The starting design was a 65-residue minibinder modelled against an HK97 gp10 family phage protein from Clostridioides. All structures and outcomes described here were computed, and none was measured in the laboratory.

Target sequence: MSMEWNGFSELQQKLENLEKKVSNEIVDKALDGGSEVLLNGQKETVSVLTGNLLQSLGTFDKKGSGANKKVNVGIAHNQNRAATYGYYQEYGTTKMAGTSWMRRAWNMKIGEASSKIKEVLKESLKR

Starting design: QFSLALQAAFSPNGFGISFSFEALLVFLVVEEYVEENDDDEEEEEEEEELMERLMEWAEERRRRR

Backbone model:
């Protein structure tokens, strides 16, 4: 007899049910809302570094459809090697300690992003 | 702490975090489940494990073609 909990099957089913109920419009609204919250967090954490990084922030490589849709949030313009510099600022080098500016932004904003998405889904699914 | 939806993306177009709708759904579904099971101190570890497992299942499901 398996020792896995029956609640995991319920989680799988709930995920599938939600995926079937969301339209492209709902997905776009949720992603746009969540990515905006995360981007604002990055603007806060990166603003203690340089104006060049701040000016480079945005979204890029929005791809997919339905529940598979995704977007990247971060350094969206690689002029003057901003993406490389942003990488070094996140992880650090032998000469410089990393600032974890993306991880800090995520930790700071994930609760607000989750709340925004709950509101979008609640409105759209009449819960 | 929660890193399941946090995937770095480094490409010619930029460097950032990949932000997917499916990962957000996983987060939401697991968060609601954990809130129903009132266990404050173990919540973060159990929540992260559940999120990782559910995301792995969803990714494996998507790869089956």
């Amino acid at each position: 007899m398996s020792m896995e909990w029956n609640g995991f099957s319920e989680l799988q089913q709930k995920l599938e049910n939600l995926e079937k109920k969301v339209s492209n419009e709902i997905v776009d609204k949720a992603l746009d809302g969540g990515s905006e919250v995360l981007l604002n967090g990055q603007k806060e954490t990166v603003s203690v570094l340089t104006g060049n990084l701040l000016q480079s922030l945005g979204t890029f490589d929005k791809k997919g459809s339905g529940a598979n849709k995704k977007v990247n949030v971060g350094i969206a313009h690689n002029q003057n090697r901003a993406a490389t510099y942003g990488y070094y600022q996140e992880y650090g080098t032998t000469k410089m300690a990393g600032t974890s500016w993306m991880r800090r932004a995520w930790n700071m904003k994930i609760g607000e992003a989750s709340s925004k998405i709950k509101e979008v889904l609640k409105e759209s699914l009449k819960r | 702490q929660f890193s399941l939806a946090l995937q770095a993306a480094f490409s010619p177009n930029g460097f950032g975090i990949s932000f997917s709708f499916e990962a957000l759904l996983v987060f939401l579904v697991v968060e609601e489940y954990v809130e129903e099971n009132d266990d404050d101190e173990e919540e973060e570890e159990e929540e992260e494990e559940l999120m990782e497992r559910l995301m792995e299942w969803a990714e494996e499901r998507r790869r089956r073609r």

The binder's second strand ran alongside a target strand, with backbone hydrogen bonds from binder Ile17 and Phe19 to target Val73 and Val71. Its second and third helices covered a hydrophobic stretch of target helix that included Phe8, Leu11 and Leu15, while its N-terminal segment lay against target Trp106. Each step below was built on the running best and compared with it.

Step 1 combined Pro12Leu and Phe21Leu, and predicted binding was about the same. Binder Pro12, in the first strand, had only grazed target Asn78, whereas the leucine lay against Tyr87. In the second helix, Leu21 retained the phenylalanine's contacts with target Val22, Val27 and Ala67 but lost Ala30, Leu31 and a backbone hydrogen bond to Lys69. The pose shifted, and gains may have offset losses. Neither swap was kept.

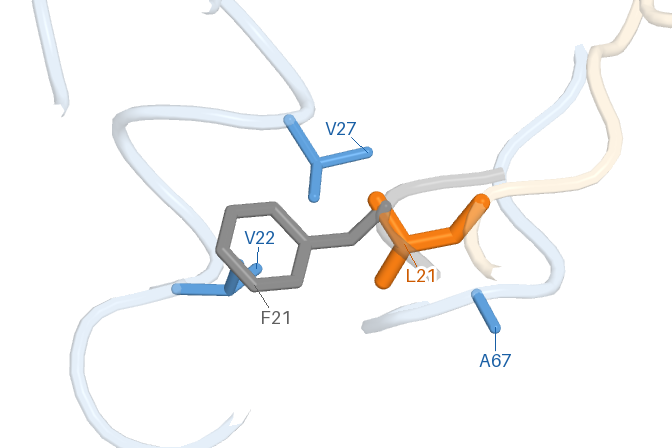
Phe21Leu near target Val22, Val27 and Ala67, with the old binder laid onto the new pose and the old side chain in gray, the new one in orange and target residues in blue. Throughout, dashed lines are the polar contacts of just the one model drawn; the text follows the consensus of the predictions, so the two can differ.

Step 2 introduced Ser3Ala and Glu32Asp, which left predicted binding essentially unchanged. Binder position 3, in a loop, had no lasting contact with the target as either residue. In the second helix, Glu32 had brushed target Lys14, and the shorter aspartate formed a salt bridge with Lys118. Exposed salt bridges compete with water, which may explain why this one brought no evident benefit. The starting design remained the running best.

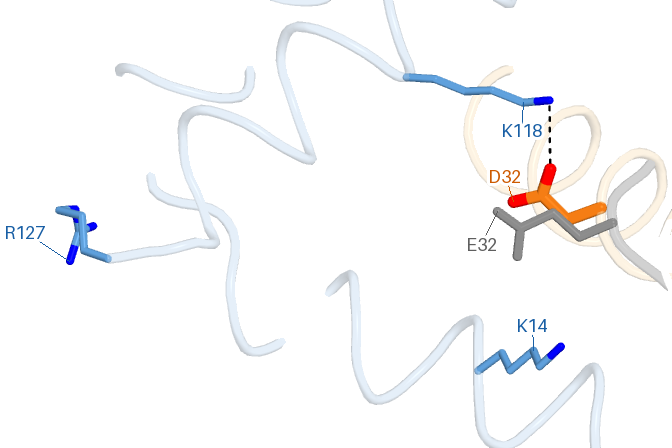
Glu32Asp with target Lys14, Lys118 and Arg127.

In step 3, Leu54Glu weakened predicted binding. Binder Leu54, in the third helix, had nestled among target Phe8, Leu11, Gln12 and Leu15. The variant could not be placed reliably, so its contacts were unknown. Burying a carboxylate in such a nonpolar patch is costly and was the likely cause. Leucine was retained.

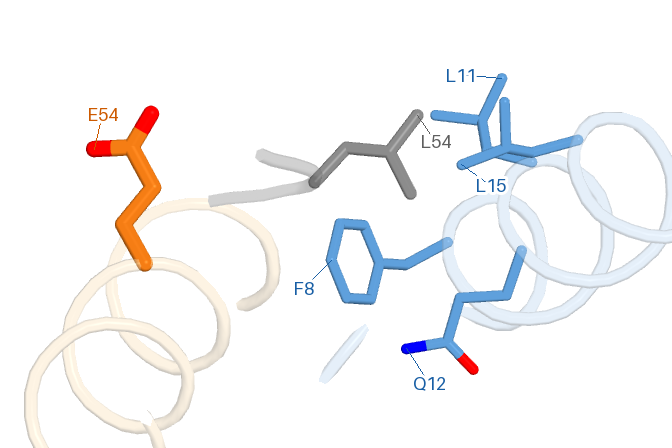
Leu54Glu laid onto the earlier design's pose, with target Phe8, Leu11, Gln12 and Leu15.

Step 4 made Phe21Leu alone, with no appreciable effect on predicted binding. The leucine still met target Val27 and Ala67 and kept the backbone bond to Lys69, but no longer reached Val22, Ala30 or Leu31. A smaller hydrophobic residue was apparently adequate in this design, though it offered no advantage and was not adopted.

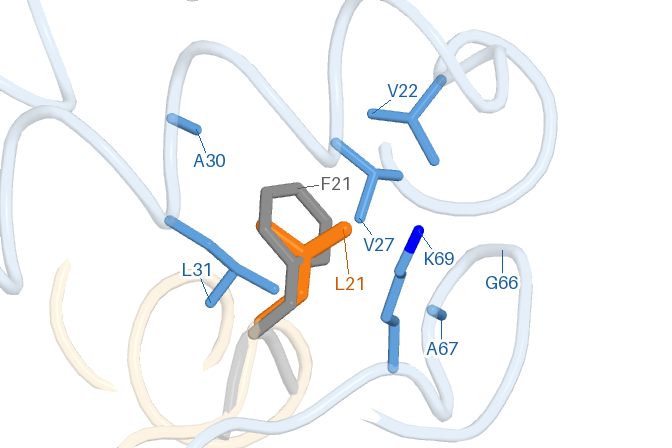
Phe21Leu with target residues including Val22, Val27, Ala30, Leu31, Ala67 and Lys69.

Step 5 paired Asn13Phe with Leu24Lys, and predicted binding was much weaker. Binder Asn13, in the first strand, had hydrogen-bonded to target Asp61, and Leu24, in the second helix, had rested against target Ile117. No dependable pose emerged for the variant. Phenylalanine cannot make the asparagine's side-chain hydrogen bonds, and lysine would bring a charge to a hydrophobic contact, so either could have been responsible. Both were discarded.

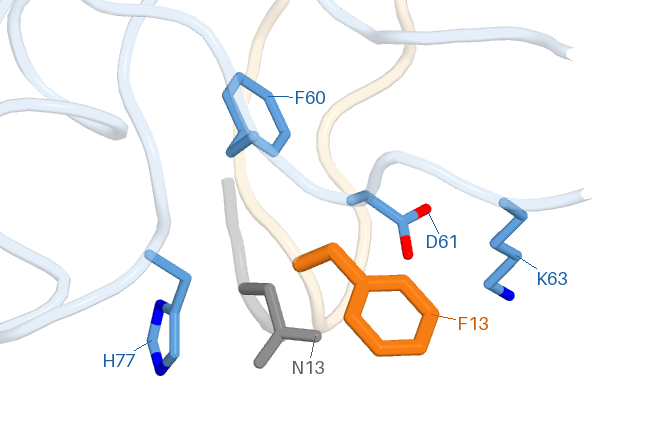
Asn13Phe with target Phe60, Asp61, Lys63 and His77.

With Phe19Asp and Glu22Gln in step 6, predicted binding was weaker. Binder Phe19 had lain against target Gly34, Ser35, Val71 and Trp106. The aspartate lost these contacts, and its backbone bonded to Lys69 instead of Val71 as the pose shifted. At the start of the second helix, Gln22 removed a like-charge approach to target Glu19 but lost the backbone bond to Ala67. Exchanging a well-packed ring for a small charged group was the more plausible cause, although the swaps were not separated. Neither was carried forward.

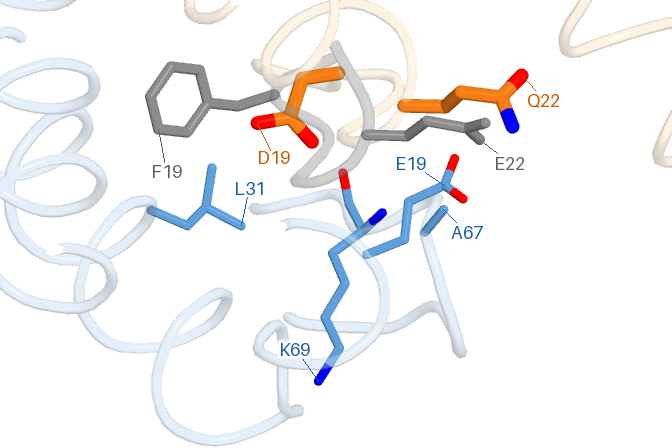
Phe19Asp and Glu22Gln with target Glu19, Leu31, Ala67 and Lys69, the old binder laid onto the new pose.

Step 7, Phe15Asn, made little difference to predicted binding. The ring of this binder loop residue had touched target Ala83, Gly86, Tyr87, Glu90, Tyr91 and Met102, and asparagine preserved only the backbone bond to Ile75. New contacts elsewhere, including binder Leu6 with target Ile110 and binder Ala8 with target Trp106, may have compensated. Despite its broad footprint, the ring appeared dispensable in this design. The running best was unchanged.

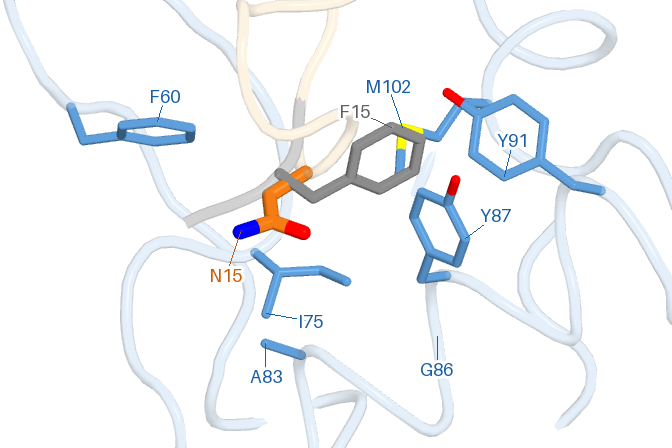
Phe15Asn with target residues including Ile75, Ala83, Gly86, Tyr87, Tyr91 and Met102.

After Glu22Leu in step 8, predicted binding held steady. The leucine removed the negative charge near target Glu19, added a contact with Leu15 and maintained the backbone bond to Ala67. The result suggested that the apparent repulsion had cost little. Glutamate stayed in place.

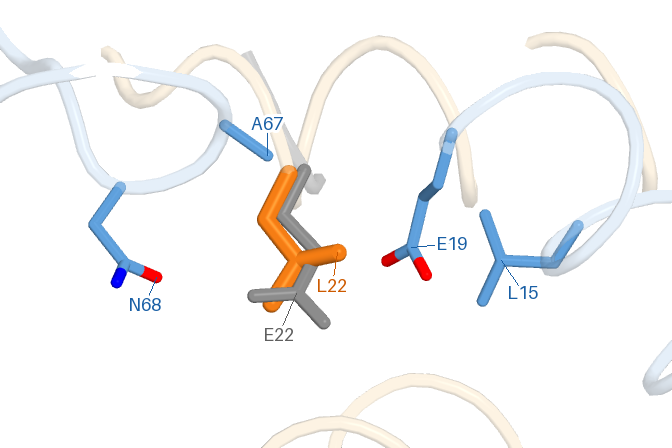
Glu22Leu with target Leu15, Glu19, Ala67 and Asn68.

Step 9 brought together Pro12Gly and Ile17Leu, and predicted binding was comparable to that of the running best. Binder position 12 remained marginal, skimming target His77 instead of Asn78. In the second strand, Leu17 kept the backbone bond to target Val73 and the contact with Met102, and also reached Trp106. The exchange conserved size and hydrophobicity, consistent with the neutral result. Neither swap was retained.

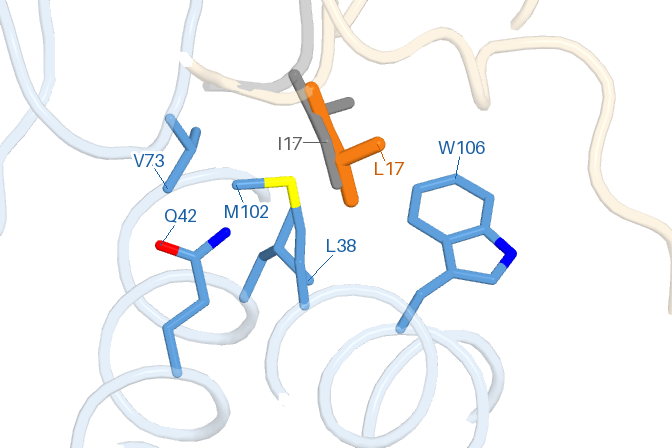
Ile17Leu with target Leu38, Gln42, Val73, Met102 and Trp106.

In step 10, Leu24Val and Glu42Asp strengthened predicted binding. Binder Val24 touched target Ile117 just as the leucine had, and position 42, in the third helix, stayed clear of the target. Elsewhere, binder Leu4 gained contact with target Trp106, while binder Phe19 lost contact with it. The smaller valine may have let the helix settle differently, but the contacts did not clearly explain the gain, and neither swap could be credited alone. This variant became the running best.

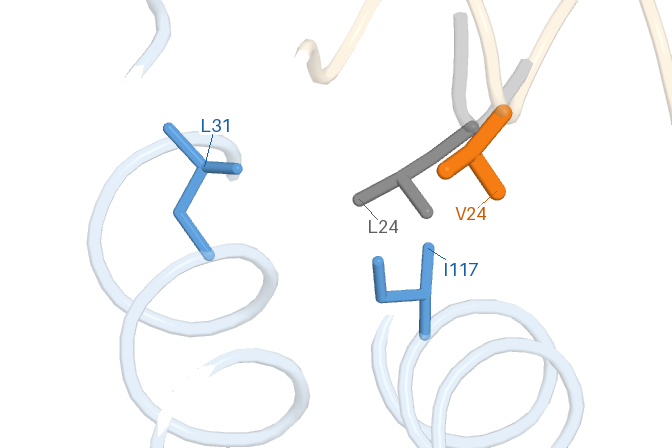
Leu24Val with target Leu31 and Ile117.

Step 11 made Pro12Leu alone, and predicted binding was stronger. The proline had no persistent target contact in the running best, whereas leucine lay against target Met102, Arg103 and Trp106. Neighboring binder residues rearranged, with Gln7 meeting target Trp106 and Phe10 meeting target Leu38, while Leu4 left Trp106. A flexible hydrophobic side chain probably suited the methionine and tryptophan surface, and removing proline may also have freed the backbone. In step 1, in a different sequence context, the same leucine had faced Tyr87 instead. The swap was carried forward.

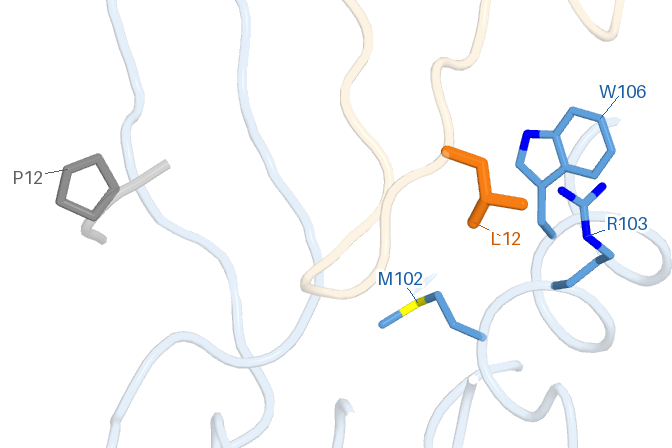
Pro12Leu with target Met102, Arg103 and Trp106, the old binder laid onto the new pose.

Arg62Ala, in step 12, made predicted binding much weaker. Binder Arg62, near the end of the third helix, had leaned on target Asn68 and hydrogen-bonded to it, and alanine made no stable contact. Far along the chain, binder Phe10 also lost its backbone bond to target Trp106. The long polar side chain may have anchored the helix end to the target loop and so steadied the wider interface. Arginine was retained.

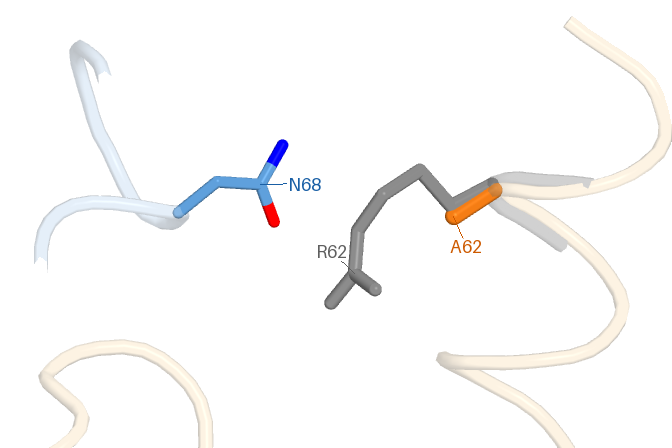
Arg62Ala with target Asn68.

Step 13 combined Ser11Gly and Asp38Val, giving stronger predicted binding. Neither original residue had engaged the target. Binder Gly11, in the first strand, only just reached target Trp106, and Val38, in a loop, remained out of contact. Elsewhere, binder Phe2, Phe10 and Val24 gained contacts with target Ile110, Trp106 and Ser114, respectively. Glycine's flexibility may have helped seat the adjacent Phe10, but the effect appeared indirect and could not be assigned to one swap. Both entered the running best.

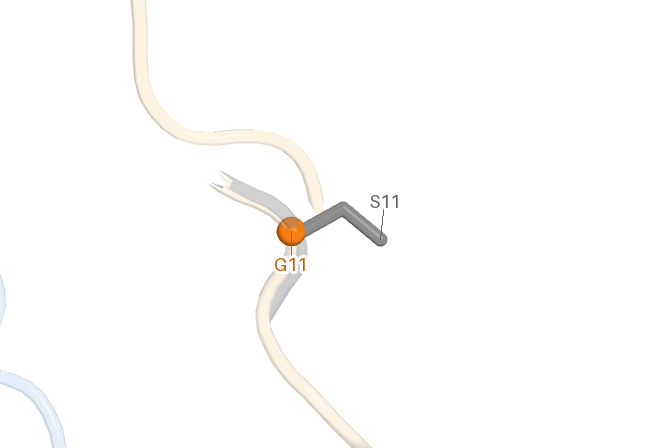
Ser11Gly, with no target residue close enough to be drawn.

Step 14 introduced Asn13His, and predicted binding fell sharply. By then binder Asn13 had only glancing contacts with target Tyr91 and Met102, and histidine had similarly faint ones with Asn72 and Tyr91. The clearer change was at binder Phe10, which lost target Leu38, Ile110 and its backbone bond to Trp106. The bulkier ring may have disturbed the local backbone shape that positioned Phe10. The swap was dropped.

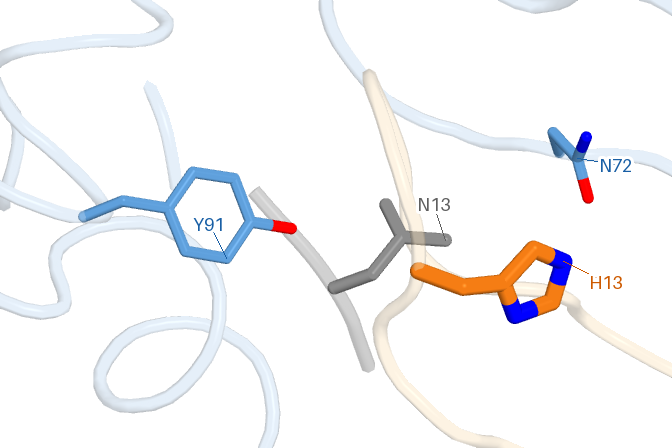
Asn13His with target Asn72 and Tyr91.

In step 15, Phe21Leu and Val29Leu left predicted binding far weaker. Binder Leu21 kept target Val22 and Ala67 but lost Val27, Ala30, Leu121 and the backbone bond to Lys69. Further along the second helix, Leu29 exchanged the valine's contact with target Leu11 for Lys14, Leu15 and Leu18, and the pose shifted. Because Phe21Leu had been neutral earlier, the larger residue at position 29 may have displaced the helix, or the interface may have come to depend more on Phe21. Neither swap was kept.

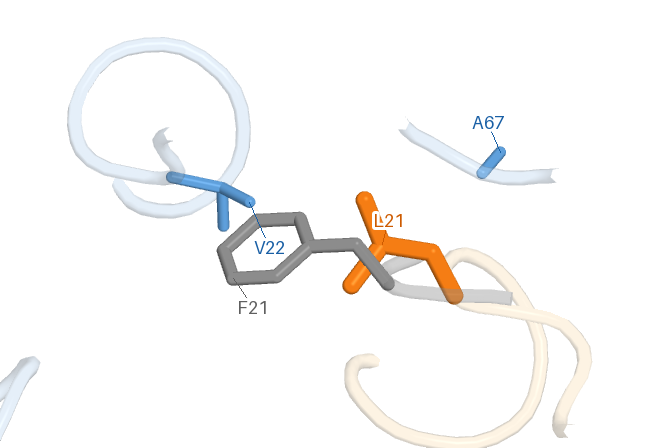
Phe21Leu with target Val22 and Ala67, the old binder laid onto the new pose.

Step 16 paired Ile17Leu with Glu22His, and predicted binding was markedly weaker. Binder Ile17 had contacted target Leu38, Met102 and Trp106 and bonded through its backbone to Val73, but the leucine held none of these. His22 touched target Ala67 without the former backbone bond. Leucine at position 17 had been tolerated in step 9, so either the rearranged interface now favored the strand-forming, beta-branched isoleucine, or histidine unsettled the strand pairing. The running best stood.

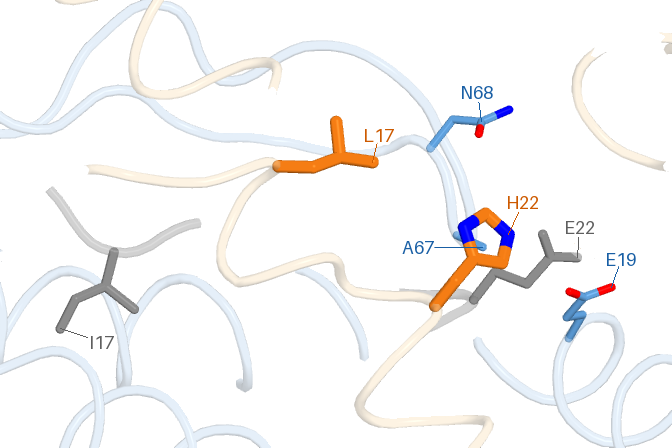
Ile17Leu and Glu22His with target Glu19, Ala67 and Asn68, the old binder laid onto the new pose.

The best design overall came from step 13 and carried Ser11Gly, Pro12Leu, Leu24Val, Asp38Val and Glu42Asp. Its predicted binding was much stronger than that of the starting design, and its interface was modelled with confidence.

Final design: QFSLALQAAFGLNGFGISFSFEAVLVFLVVEEYVEENVDDEDEEEEEEELMERLMEWAEERRRRR

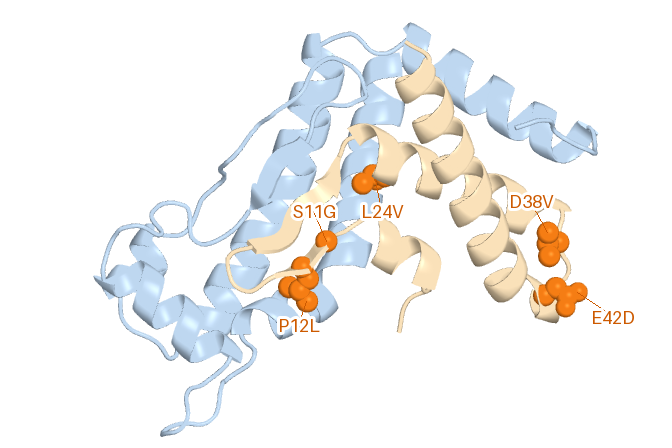
The final complex, with the target in pale blue, the binder in pale orange and side chains that differ from the start as orange spheres.

For this target, the predictions favored hydrophobic side chains spread along a backbone-paired strand and its flanking segments. Binder Phe10, Leu12 and Ile17 gathered around target Trp106, Phe19 lay against target Leu31, Leu38 and Ile117, and Phe21 covered target Val22, Val27 and Ala30. The favored helices presented valine at position 24 to target Ile117, valine at 29 to Leu11, and leucine at 54 to Phe8, Leu11 and Leu15. At the edges, the predictions favored a long hydrogen-bonding arginine at binder position 62 for target Asn68, and the compact asparagine over histidine at position 13.

The predictions argued against a negative charge at binder position 54 and, less certainly because those swaps came in pairs, against charges at 19 and 24. They also disfavored combinations that broke the backbone bonds to the target between Ala67 and Val73. Adding an exposed salt bridge or removing the charge at position 22 brought no predicted gain, and swaps tolerated in the starting design could not be assumed safe once the interface had rearranged.